Changing a minibinder against a cyanobacterial YbjN domain-containing protein

Target, a YbjN domain-containing protein from Cyanobacteriota: MAISFVNHAQELTYNRTLDYLKSSMFKDSMHVLEDEPKFNLLYKETTLIEVEVLPWEIHPWEDSEVAIVRASSHITVGSTVDADLIQFLLSENRKMRFGAFQLDEAGQILFVHSILGGENMDLLELESCLLSVAAIATRYDDIITATSPYSA

Starting binder: NNESVNEVEKFILKIIRRLMKMLQKGGLDEKEAKKIIKLLRIIRQYYGISDELKELIKRLIEAVIKGDKEMFKEVEKEVDKLEERVERRDRQ

Predicted complex (target, then binder):
Amino acid sequence: MAISFVNHAQELTYNRTLDYLKSSMFKDSMHVLEDEPKFNLLYKETTLIEVEVLPWEIHPWEDSEVAIVRASSHITVGSTVDADLIQFLLSENRKMRFGAFQLDEAGQILFVHSILGGENMDLLELESCLLSVAAIATRYDDIITATSPYSA
Amino acid sequence: NNESVNEVEKFILKIIRRLMKMLQKGGLDEKEAKKIIKLLRIIRQYYGISDELKELIKRLIEAVIKGDKEMFKEVEKEVDKLEERVERRDRQ
């Protein structure tokens, strides 16, 4: 099954991301989806990172093709997230140089960071993006797991 | 489609096997065990895997929480069978 790319920027970004991942620390702990421009990465045995290559139109009236790489990790799972936890994590966003905690439609929390793709995508920035998501997810997992004996 | 589900299940089974090995070694503190349980719940909730594998993960979580070594061994045998079935399908 082949991936159906929306534009050339998405395809180029995807191929560069895949090439990076194949030679990275994730080479033996990743899953490359066959029909979507997505990857699942396992960091340090217990943290999953989702990577998605997305097309992006900056200005609908400008003729430019752009793509991004979005990395994310699930911070919460299961039951309704307590309002105090939401407020705490929103406050913690001020400490983030890039990326943020976000609520999904199901009321669960993710940490998300995106970078610009394309021909000039900086591979050090890509690596930094993935490692930042991994580090934040790992660090805050300790905090959340310690406070929830059954729902973590 | 079935091909995509099979590849996701292969990846997930590798993770489950590694987690089970970590649990079997012993020496994990309560915090590390909770991290494993959380990962298993994330997999069960967010990843497109078969109902059979979802039930198996649920039983693994229960075995770990209860410290039920016999249930853990039963889950391990079922993981063995599922791994073999997935590998056979993949070769076809």
């Amino acid at each position: 099954m082949a991936i159906s790319f929306v534009n050339h920027a998405q395809e180029l970004t995807y191929n560069r991301t895949l090439d990076y991942l194949k030679s990275s620390m994730f080479k033996d702990s990743m899953h490359v989806l066959e029909d979507e421009p997505k990857f699942n990465l396992l960091y340090k045995e217990t943290t999953l990172i989702e990577v998605e290559v997305l097309p992006w139109e900056i200005h609908p009236w400008e003729d430019s093709e752009v793509a991004i790489v979005r990395a994310s990790s699930h911070i919460t799972v299961g039951s309704t997230v307590d309002a105090d936890l939401i407020q705490f994590l929103l406050s913690e966003n001020r400490k983030m140089r890039f990326g943020a905690f976000q609520l999904d439609e199901a009321g669960q929390i993710l940490f998300v960071h995106s970078i610009l793709g394309g021909e000039n995508m900086d591979l050090l920035e890509l690596e930094s993006c993935l490692l930042s998501v991994a580090a934040i997810a790992t660090r805050y997992d300790d905090i959340i797991t310690a406070t929830s004996p059954y729902s973590a | 489609n079935n091909e995509s589900v099979n590849e996701v299940e292969k990846f997930i089974l590798k993770i489950i096997r590694r987690l089970m090995k970590m649990l079997q070694k012993g020496g994990l503190d309560e915090k590390e065990a909770k991290k494993i349980i959380k990962l298993l719940r994330i997999i069960r909730q967010y990843y497109g895997i078969s109902d059979e594998l979802k039930e198996l993960i649920k039983r693994l979580i229960e075995a770990v929480i209860k410290g039920d070594k016999e249930m853990f061994k039963e889950v391990e045998k079922e993981v063995d069978k599922l791994e073999e079935r997935v590998e056979r399908r993949d070769r076809q």

All structures here, and all judgments of whether a change helps binding, are computed rather than measured.

Trial 1. E7M/K34R is predicted to diminish binding. In helix 1, M7 removes a negative charge near target E34 but only grazes that residue and H31. In helix 2, K34 rests against target T145, whereas R34 just brushes T145 and P149. Looser contact may outweigh the relief from repulsion, and the starting design remains the current lead.

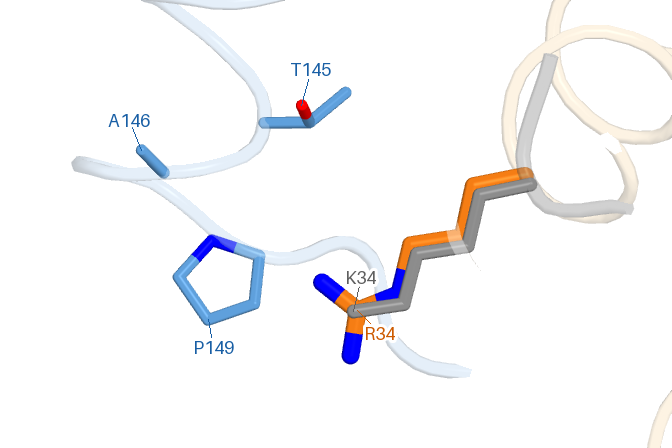
K34R near target T145, A146 and P149, with the old side chain gray, the new one orange and target residues blue. In every panel, a dashed line is a polar contact in that particular model; the text follows the consensus of the predictions, so the two can differ.

Trial 2. With S4A/E7M, predicted binding is weaker. Alanine lacks the hydroxyl that lets binder S4 hydrogen-bond to target D35, and M7 again makes only glancing contact. E7M is common to both trials, which makes it a suspect, though it is not tested alone. Neither change is kept.

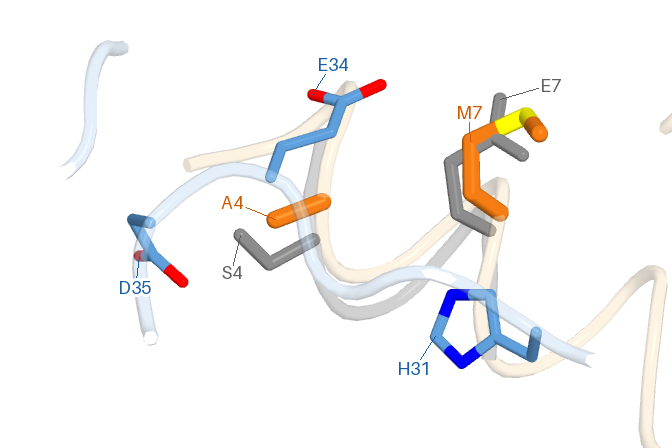
S4A/E7M near target H31, E34 and D35.

Trial 3. K34Y/R41Y gives far lower predicted affinity and is dropped. In the current lead, K34 touches target T145, while R41 lies against target V77 and hydrogen-bonds to the A152 backbone. Bulky, neutral rings may suit this part of helix 2 poorly, but the modelled complex is too uncertain to show their contacts.

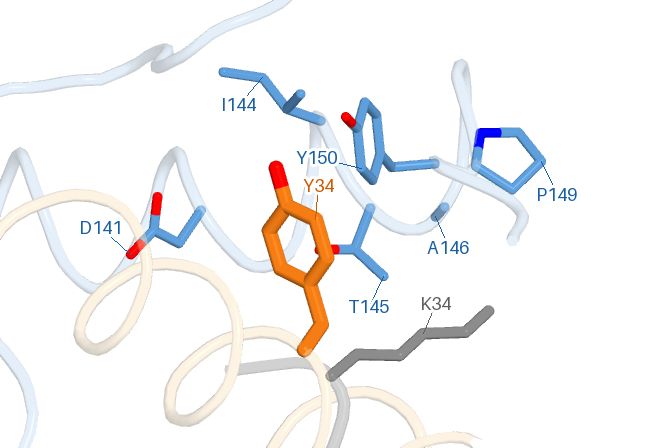
K34Y near target D141, T145 and Y150.

Trial 4. V8A/K34R/I37V is predicted to boost binding and becomes the current lead. The smaller A8 loosens contact with target H31, which binder Y46 now touches and hydrogen-bonds to. Binder K14 gains a hydrogen bond to the target D28 backbone. R34 only skims the target, and position 37 has no stable partner before or after. Trimming position 8 may let the binder settle differently, but no change is isolated.

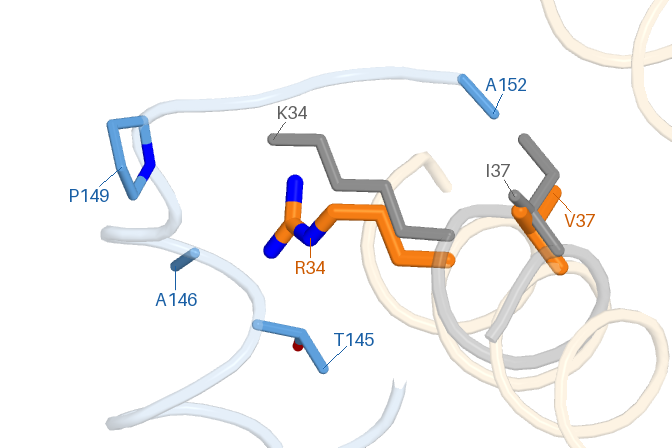
K34R/I37V near target T145, A146, P149 and A152.

Trial 5. Predicted binding is weaker with N1D/K38S, so the current lead stays. Binder K38 forms a salt bridge with target D141 and a hydrogen bond to the I75 backbone; short, neutral serine keeps neither. That seems the likelier cause, since N1, at the binder's tip, gives up only faint contact with target E34 and D35.

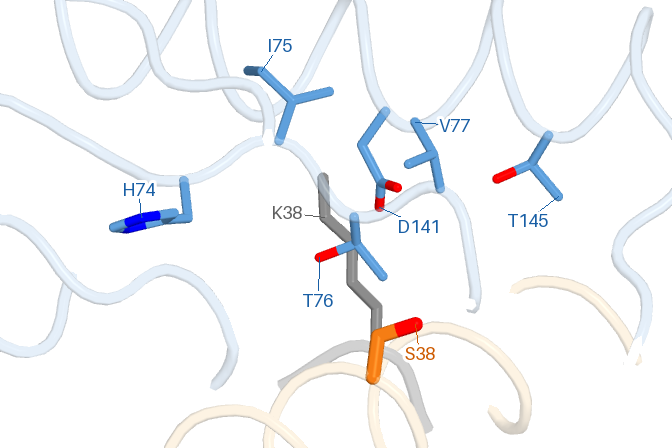
K38S near target I75, V77 and D141.

Trial 6. K38R/R41K/Y46F is predicted to diminish binding sharply and is discarded. R38 keeps the salt bridge to target D141, and K41 still lies against target V77. F46 touches target N40 and L48 but cannot make the tyrosine's hydrogen bonds to H31 and N40. Those bonds may matter, yet with so much preserved, the contacts do not explain the size of the drop.

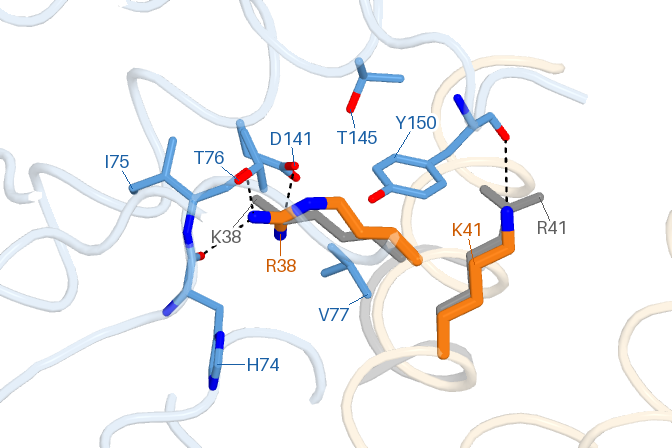
K38R/R41K near target I75, V77, D141 and Y150.

Trial 7. For N1A/L19H/K38I, predicted affinity is lower, and the current lead stands. H19 in helix 1 adds a hydrogen bond to the target E45 backbone, and A1 remains peripheral. I38, however, loses the links to target D141 and I75. As with serine, an uncharged side chain seems a poor match for this acidic spot.

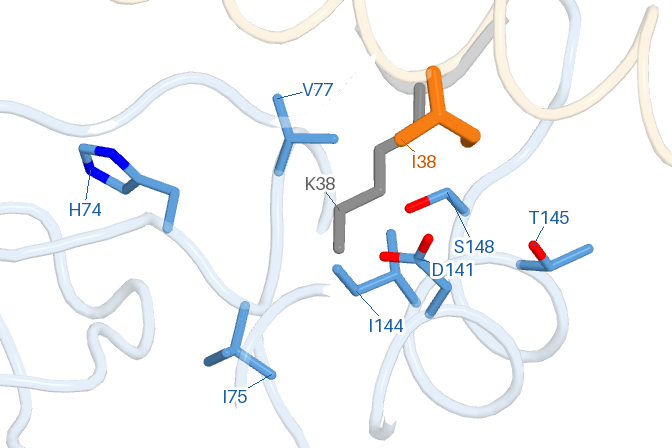
K38I near target I75, D141 and T145.

Trial 8. E3R makes predicted binding stronger and is carried forward. Binder E3 sits close to target E34, like charge against like, whereas R3 rests against that glutamate. This change stands alone, so it earns the credit, probably by turning repulsion into attraction. Binder Y46 also gains contact with target H74 and a hydrogen bond to D104.

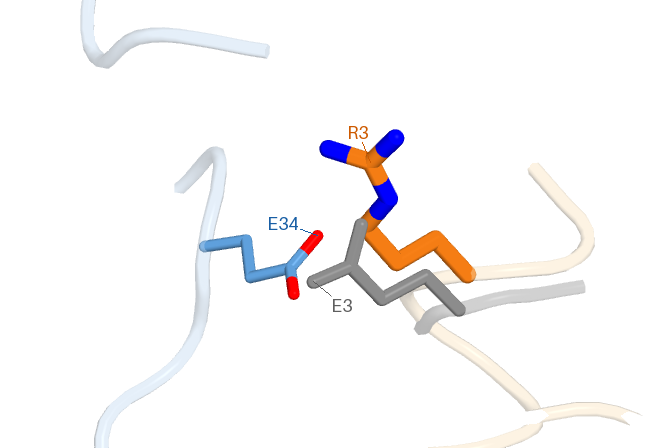
E3R beside target E34.

Trial 9. S4A/Y47L lowers predicted affinity and is not kept. Y47, in the loop after helix 2, hydrogen-bonds to target H31 and N40 and leans on L48; leucine holds none of these. Binder Y46 also loses its hold on target H74 and D104. S4 has little contact to lose by now, though its share of the effect is unresolved.

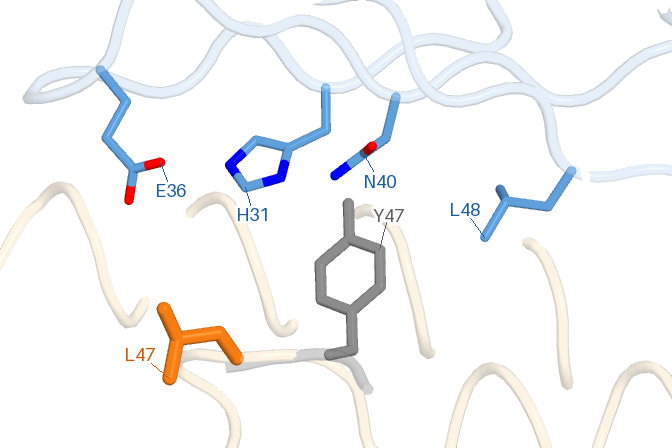
Y47L near target H31, N40 and L48.

Trial 10. Predicted binding is stronger with K14M/R59Y, the new current lead. M14, like the lysine, only grazes the target around D28, and position 59 in helix 3 has no lasting contact either way. The benefit may be indirect: binder R3 now forms a salt bridge with target E34, F11 regains target N40, and R18 hydrogen-bonds to the target D28 backbone.

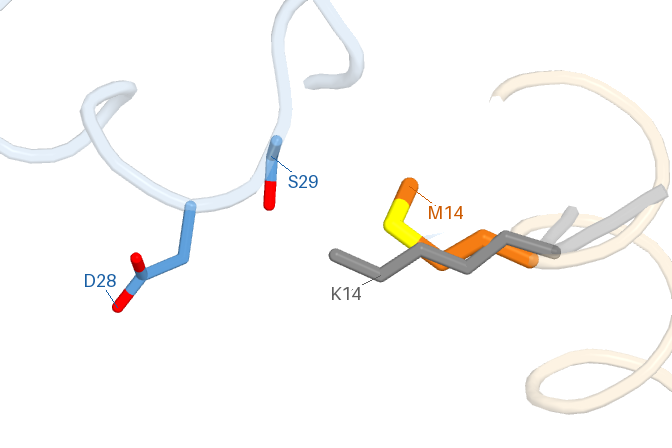
K14M near target D28 and S29.

Trial 11. R18A/Y46T is predicted to diminish binding, leaving the current lead in place. Alanine erases R18's salt bridge to target E45 and its hydrogen bonds to S29 and the D28 backbone. The small T46 scarcely reaches target H74 and loses the bond to D104. Either loss could account for the result.

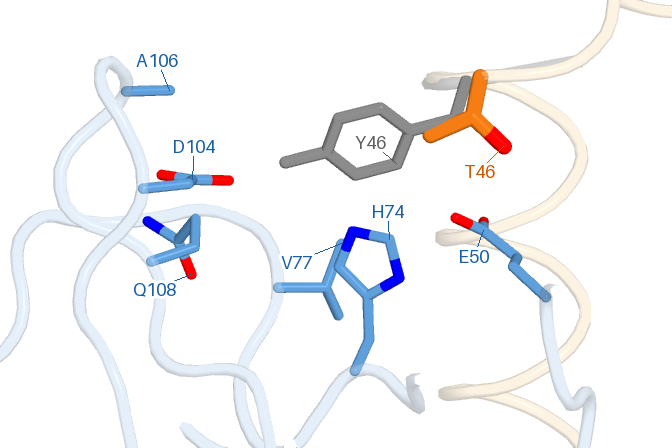
Y46T near target E50, H74 and D104.

Trial 12. With N1M/F11Q, predicted affinity is much lower, and both changes are dropped. The ring of binder F11 covers target S29, M30, H31 and N40, while polar Q11 retains only H31. Position 1 merely loses its touch on the target's first residue, so the missing aromatic surface is the likelier cause.

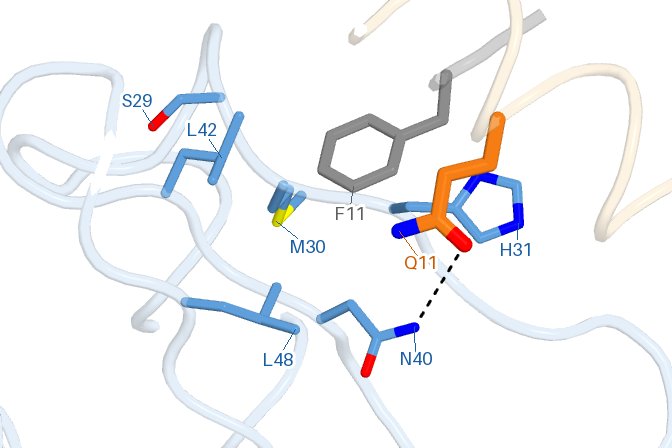
F11Q near target S29, M30, H31 and N40.

Trial 13. K31R/R34G/Y47S leaves predicted binding about the same and is not adopted. R31 in helix 2 preserves the salt bridge to target D142 and adds contact with T145 and A146. G34 gives up close contact with target T145 and Y150, and S47 loses all the tyrosine's interactions. Gains may offset losses, but Y47 appears less essential than trial 9 suggests.

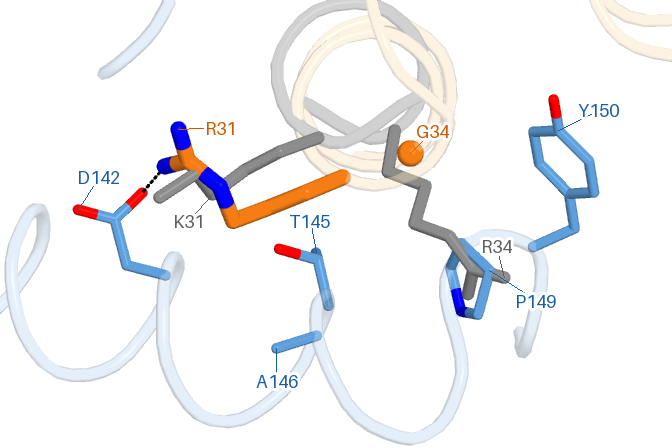
K31R/R34G near target D142, T145, A146 and Y150.

Trial 14. Predicted affinity is essentially unchanged by R34F, so arginine stays. The phenyl ring trades the arginine's contacts with target T145 and Y150 for one with D141. This position evidently needs no positive charge and can take a ring, which casts more suspicion on R41Y in trial 3.

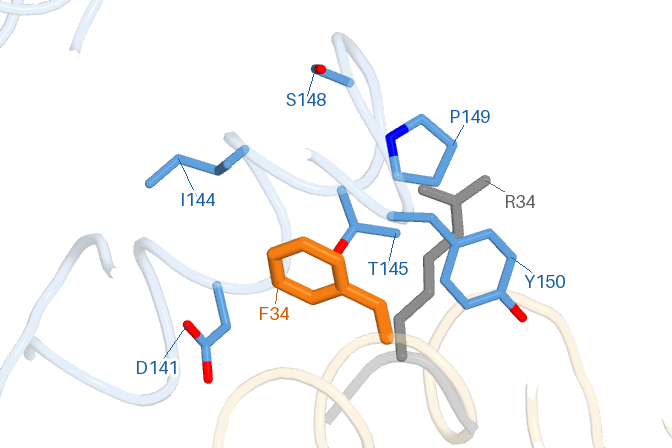
R34F near target D141, T145 and Y150.

Trial 15. N1T/Y46L is predicted to preserve binding and does not replace the current lead. T1 makes no stable contact, and L46 settles against target E50, giving up H74 and the hydrogen bond to D104. That bond thus looks dispensable, pointing toward R18A in trial 11, although leucine may simply fill the space better than threonine.

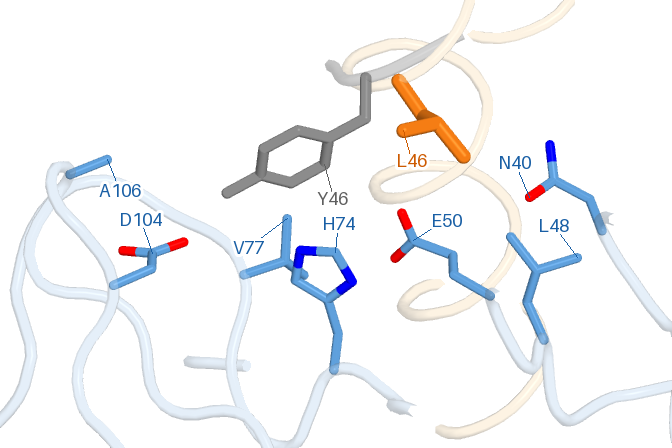
Y46L near target E50, H74 and D104.

The best design is the one from trial 10, carrying E3R/V8A/K14M/K34R/I37V/R59Y. Its predicted binding is far stronger than the starting design's, and its interface is modelled with confidence.

Final binder: NNRSVNEAEKFILMIIRRLMKMLQKGGLDEKEARKIVKLLRIIRQYYGISDELKELIKYLIEAVIKGDKEMFKEVEKEVDKLEERVERRDRQ

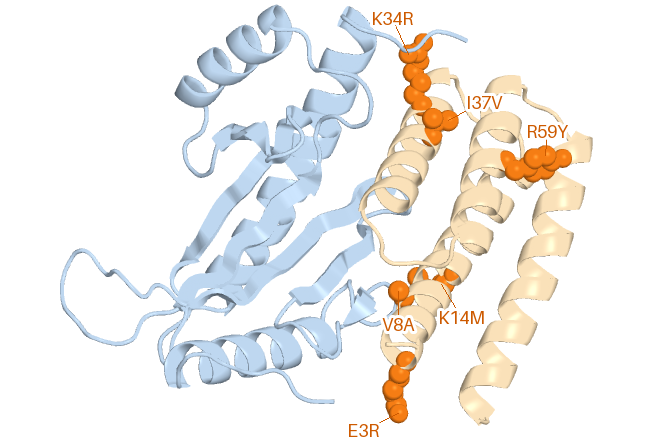
The final complex, with the target pale blue, the binder pale orange and side chains that differ from the start as orange spheres.

The predictions favor long, positive side chains facing the target's acidic residues. The clearest case is binder R3 opposite target E34. Binder K38 at target D141 and R18 at target E45 also look important, though they are only changed alongside other residues. Binder K35 and either lysine or arginine at position 31 pair with target D142.

They also favor an aromatic ring at binder position 11, over target S29 to H31 and N40. Binder I15 on target L42, and I42 on target H74 and V77, add nonpolar contact but are untested. Binder R41 beside target V77 is safest left alone, since both variants that replace it show large predicted losses. Binder positions 1, 34, 46 and 47 allow some substitution, although only the tested combinations support this for 1, 46 and 47.

The main things to avoid are a negative charge at binder position 3, neutral residues at 38 or 18, and a polar replacement for F11.